User: What surface does this nanobody cover on its target, a surface-adhesin E family protein from an unclassified Sphingopyxis?

Target: MNIIGALSASILLAAAGTASEGWRFVDTGSSNDGIVSAYYVDSYSVVRNGDTVRFRTTTIFNRTTADRDWDRSITTREGSCAAKASAILTNDYYNHGKLLEHNTDPGEVRTHSEGSMMHGAMSMVCGDEAYAGPVVADPVASANAEFAKLGG

Starting nanobody: EVQLVESGGGLVQPGGSLRLSCAASGRTSSVFFMGWYRQAPGKGRELVAGITAVFGSTGYADSVKGRFTISRDNAKNTLYLQMNSLRPEDTAVYYCAFFVVRPSPGGAEAVEYWGQGTLVTVSS

Expert: It covers strands bearing target T52, R54 and E78, along with loops around A83 and V109. Numbering is sequential along each chain, not by an antibody scheme. The structures are modeled, so every effect on binding is a prediction rather than a measurement.

User: What do the binder changes F55Y and E109F do?

Expert: Predicted affinity falls sharply against the parent, meaning the best design so far, which stays in place. Binder F55 in CDR2 rests against target V47, R48, N49, T52, R54 and E78, while E109 in CDR3 only grazes target A83. The variant has no reliable pose, so neither change can be singled out.

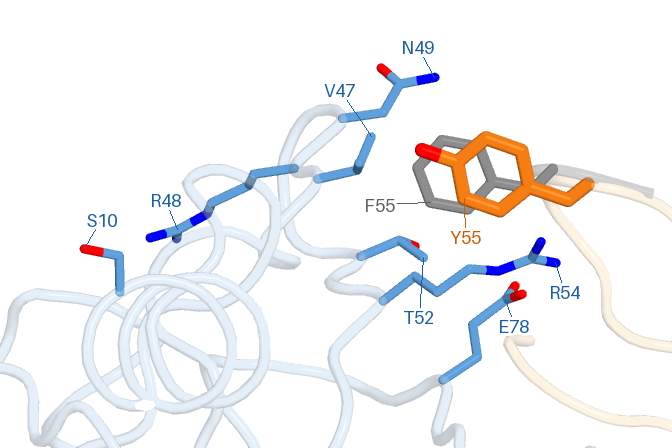
F55Y near target V47, N49, T52, R54 and E78, with the old side chain gray, the new one orange and target residues blue. Only one of the repeated predictions is pictured each time, with dashes for its possible hydrogen bonds; a bond that most other predictions lack is treated as absent in the text.

User: And E109T alone?

Expert: Predicted affinity rises, making this the parent. The threonine brushes target A83 and T111, which explains little. Removing a negative charge may help near a surface carrying several acidic residues.

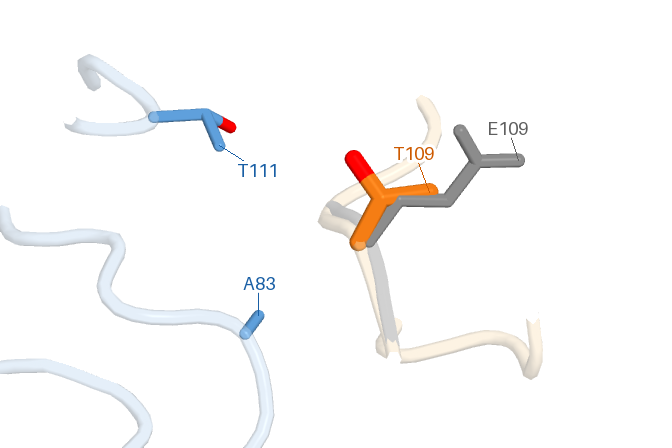
E109T beside target A83 and T111.

User: What about T52V in CDR2?

Expert: It brings a large fall in predicted affinity and is dropped. Binder T52 lies against target E78 and hydrogen bonds to it, whereas the valine variant cannot be placed with confidence. Valine is similar in size but has no hydroxyl, which suggests that the bond matters.

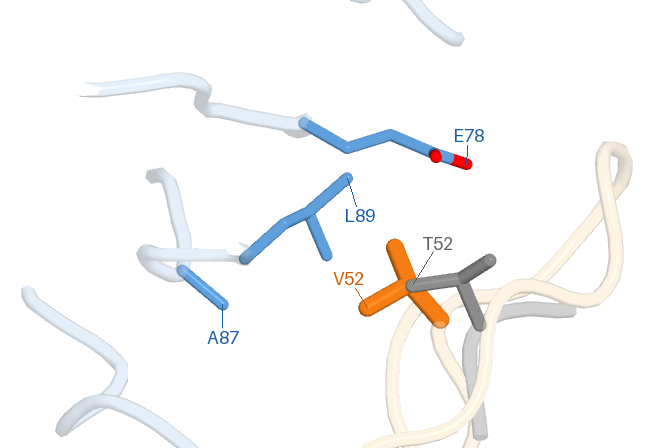
T52V with target E78, A87 and L89.

User: How do F99D and V101N fare in CDR3?

Expert: Predicted affinity falls steeply, so the parent stands. Binder F99 contacts target V109, and binder V101 contacts target A83. No dependable pose emerges with the replacements. Polar groups probably suit these nonpolar partners poorly, though the step does not separate the two changes.

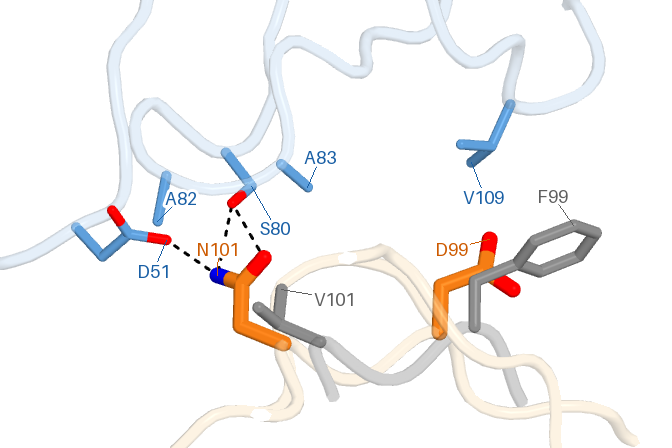
F99D and V101N near target A82, A83 and V109.

User: What happens with F33R and V54T?

Expert: The pair raises predicted affinity, and both carry forward. In CDR1, F33 touches target A87 and V109. R33 gives up A87, keeps V109 and hydrogen bonds to the backbone of target G107, as its long stem and polar tip allow. In CDR2, T54 keeps valine's contacts with target N49 and T52 and adds a hydrogen bond to the latter. The binder's framework also engages target E108, through a hydrogen bond from Y37 and packing from L47. The credit belongs to the pair.

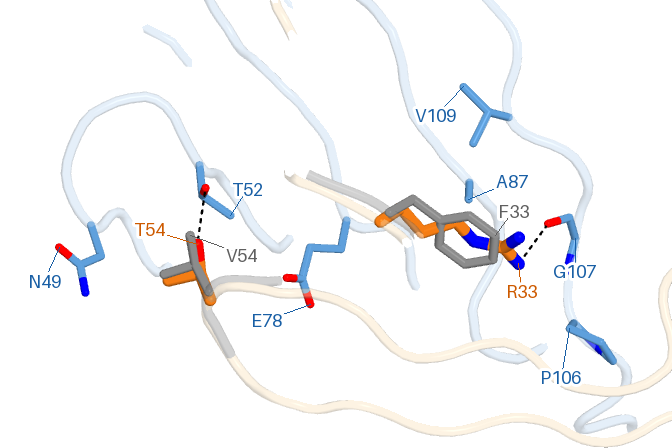
F33R and V54T with target N49, T52, A87, G107 and V109.

User: And F55Q with V101H?

Expert: Predicted affinity falls a long way, and neither is kept. The binder adopts a different pose. Q55 leaves the phenylalanine's site and hydrogen bonds to the backbone of target D69, while binder position 101 trades target A83 for a hydrogen bond to target E101. These new bonds apparently cannot replace the original packing.

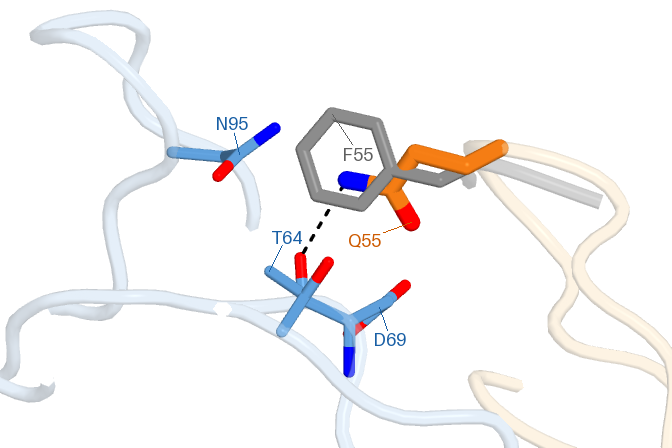
F55Q, with the old binder laid onto the new pose, near target T64, D69 and N95.

User: What does T109W do?

Expert: It lowers predicted affinity, so binder T109 stays. Either side chain merely skims target A83. The large ring gains no packing, and the contacts do not explain the loss.

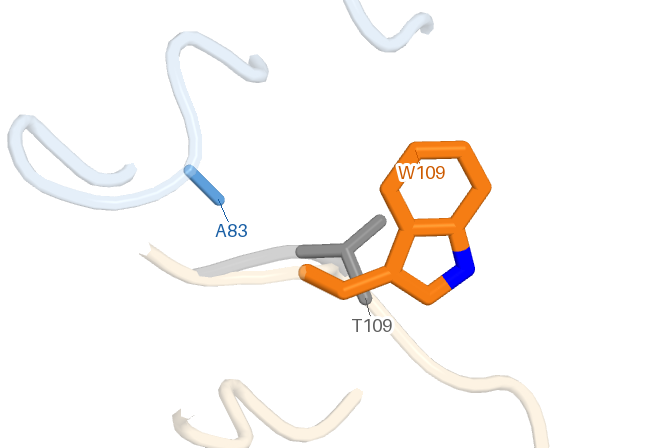
T109W beside target A83.

User: How about S30G and F32L in CDR1?

Expert: Predicted affinity rises, and this becomes the parent. Binder position 30 has no lasting target contact before or after. L32 keeps the phenylalanine's contact with target G79 but loses V109. Elsewhere, binder F55 gains a backbone hydrogen bond with target E78, and binder A108 settles against target A83. A smaller side chain or a more flexible loop may let the binder seat better, but the effects are not isolated.

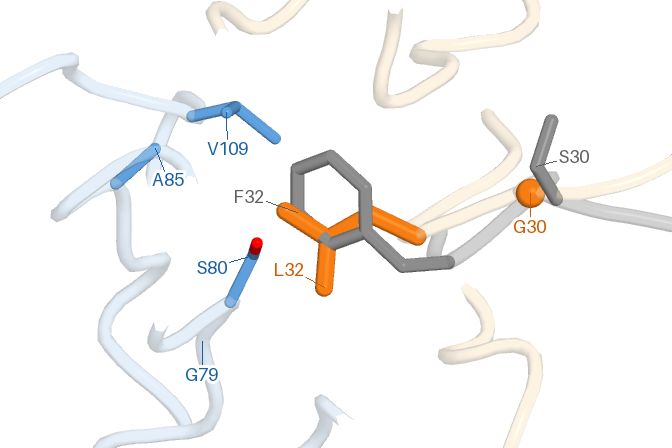
S30G and F32L with target G79, S80, A85 and V109.

User: What follows from T54V and F99Y?

Expert: Predicted affinity is about level, and the parent is retained. Binder V54 still meets target N49 and T52 but loses the hydrogen bond, and Y99 rests on target V109 as F99 does. That bond may be worth little, unless the tyrosine offsets its loss.

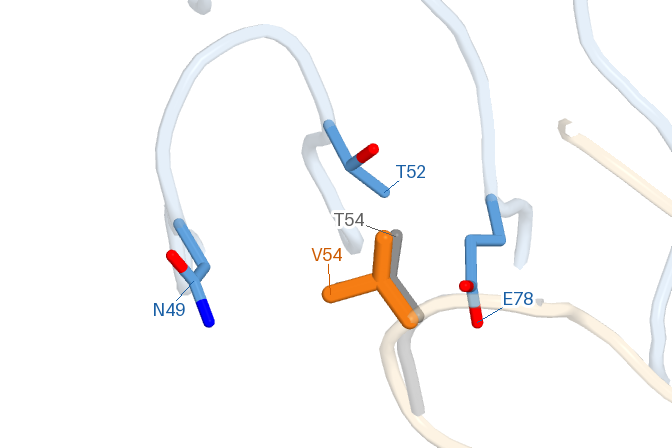
T54V near target N49, T52 and E78.

User: And L32Y?

Expert: Predicted affinity falls heavily, so leucine remains. Binder L32 sits against target G79, while the tyrosine variant yields no trustworthy pose. Since phenylalanine fits here in earlier parents, the ring alone is an unlikely cause. The added hydroxyl may lack room or a partner.

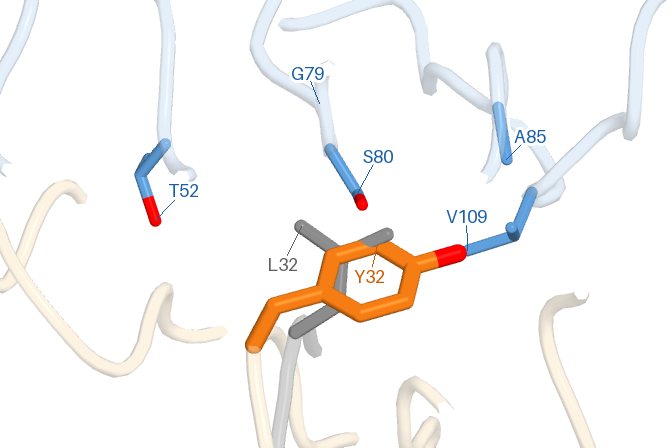
L32Y with target T52, G79, S80, A85 and V109.

User: What does A110I do in CDR3?

Expert: It lifts predicted affinity and joins the parent. Alanine only just reaches target A83, A85, V109 and T111, whereas isoleucine packs against A83, A85 and V109. The larger branched side chain probably fills space over this hydrophobic patch.

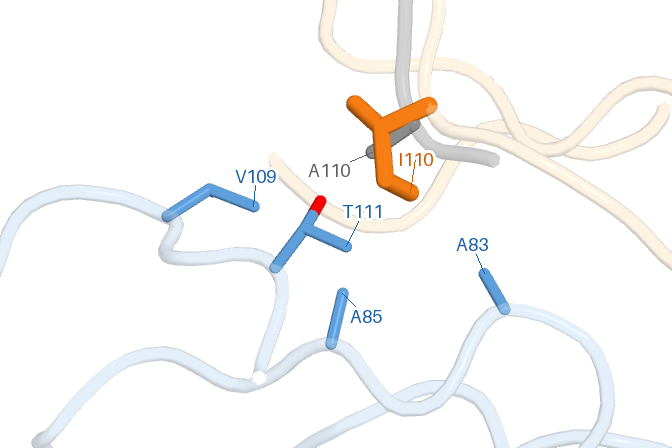
A110I with target A83, A85, V109 and T111.

User: How does T54L compare?

Expert: Predicted affinity falls, and T54 is kept. Leucine still contacts target N49 and T52, but the hydrogen bond goes, and neighboring binder F55 loses target N49. Valine also lacks that bond and is tolerated alongside F99Y, so leucine's bulk disturbing F55 is the likelier cause.

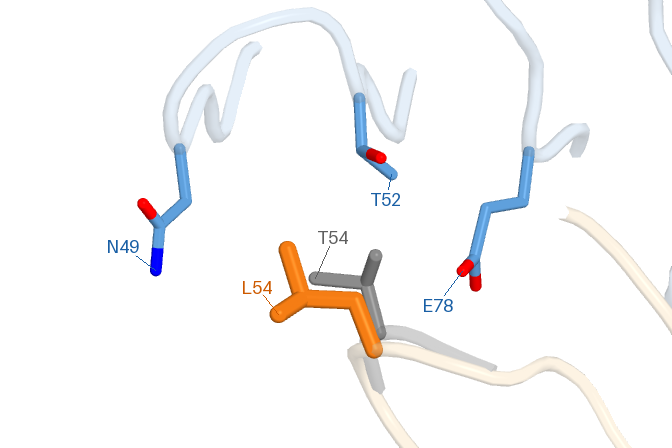
T54L beside target N49, T52 and E78.

User: What about T52V together with F55L?

Expert: The fall in predicted affinity is large, leaving the parent unchanged. Binder V52 touches target E78 without hydrogen bonding. L55 retains target T52, R54 and E78 but loses V47, N49 and the backbone hydrogen bond with E78. Binder R33 also loses a salt bridge to target E108. T52V alone is already very costly in an earlier step, so leucine's share is uncertain.

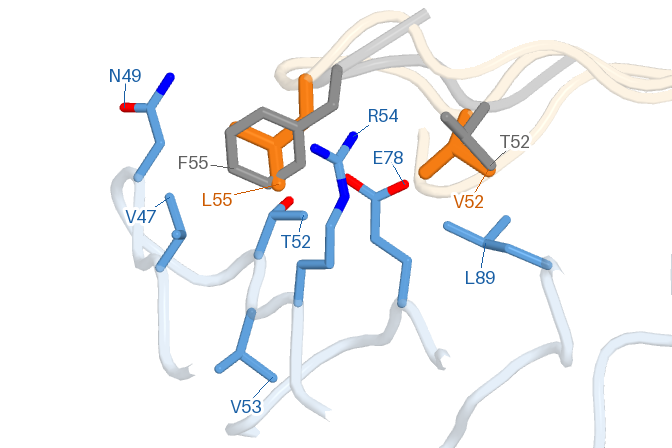
T52V and F55L with target V47, N49, T52, R54 and E78.

User: And L32I with I110D?

Expert: Predicted affinity falls far below the parent's, and both are discarded. The pose changes: binder position 32 moves from target G79 to D27, T28 and M117, and position 110 moves from target A83, A85 and V109 to M118. Burying aspartate on that hydrophobic patch would plausibly be unfavorable, though isoleucine's different branching may contribute.

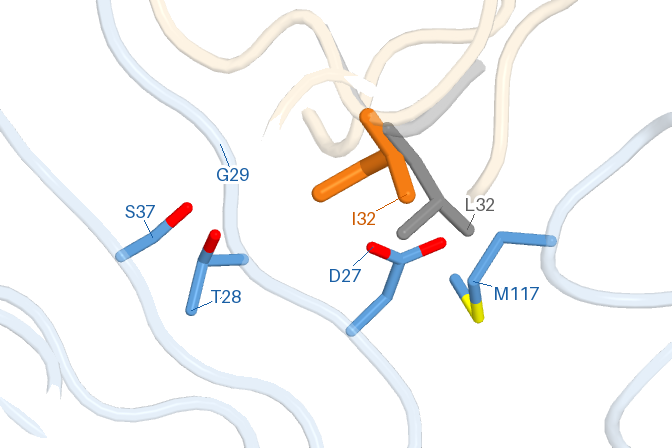
L32I, with the old binder laid onto the new pose, near target D27, T28 and M117.

User: What does T52K do?

Expert: Predicted affinity falls sharply, and threonine stays. Lysine might seem a natural partner for target E78, yet the variant has no convincing pose. Binder T52 already reaches E78 with a short hydroxyl side chain, so lysine is probably too long for the space.

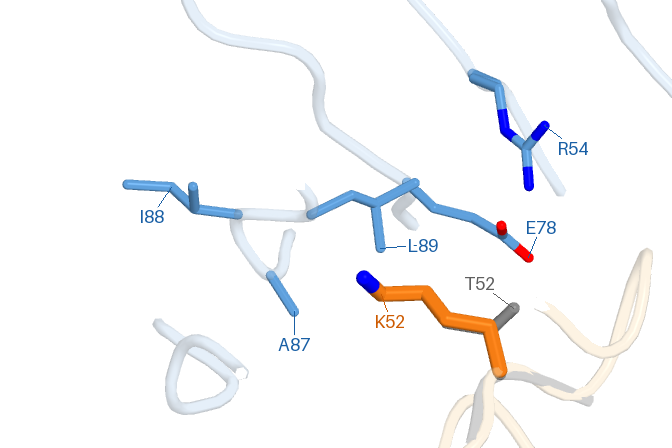
T52K, laid onto the earlier design's pose, near target R54, E78, A87 and L89.

User: Which design comes out best overall?

Expert: The one carrying S30G, F32L, F33R, V54T, E109T and A110I. Its predicted affinity is far above the starting design's, and its interface is modeled with confidence.

Final nanobody: EVQLVESGGGLVQPGGSLRLSCAASGRTSGVLRMGWYRQAPGKGRELVAGITATFGSTGYADSVKGRFTISRDNAKNTLYLQMNSLRPEDTAVYYCAFFVVRPSPGGATIVEYWGQGTLVTVSS

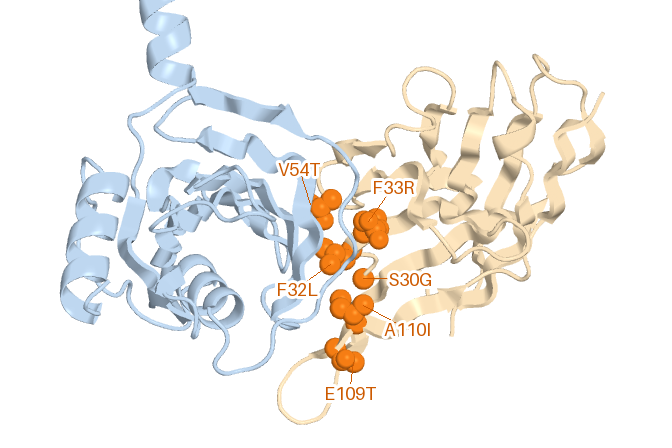
The whole final complex, with the target pale blue, the binder pale orange and side chains that differ from the start as orange spheres.

User: What does this target want from a binder?

Expert: In CDR2, the predictions favor threonine at binder position 52 to hydrogen bond with target E78, a compact residue at 54, and phenylalanine at 55 lying across target V47, N49, T52, R54 and E78. In CDR3 they favor hydrophobic packing, with an aromatic ring at 99 on target V109 and isoleucine at 110 over target A83, A85 and V109. At the barely engaged binder position 109, threonine does better than glutamate or tryptophan.

In CDR1 they favor G30, L32 against target G79, and R33 reaching target G107 and E108, though each is supported only as part of a pair. Binder Y37, L47, S57 and K65 add contacts, but no step tests them.

The predictions argue against valine or lysine at binder position 52, leucine at 54 and tyrosine at 32. Less directly, through paired changes, they also argue against replacing F55 or putting charged or strongly polar side chains at 99, 101 and 110.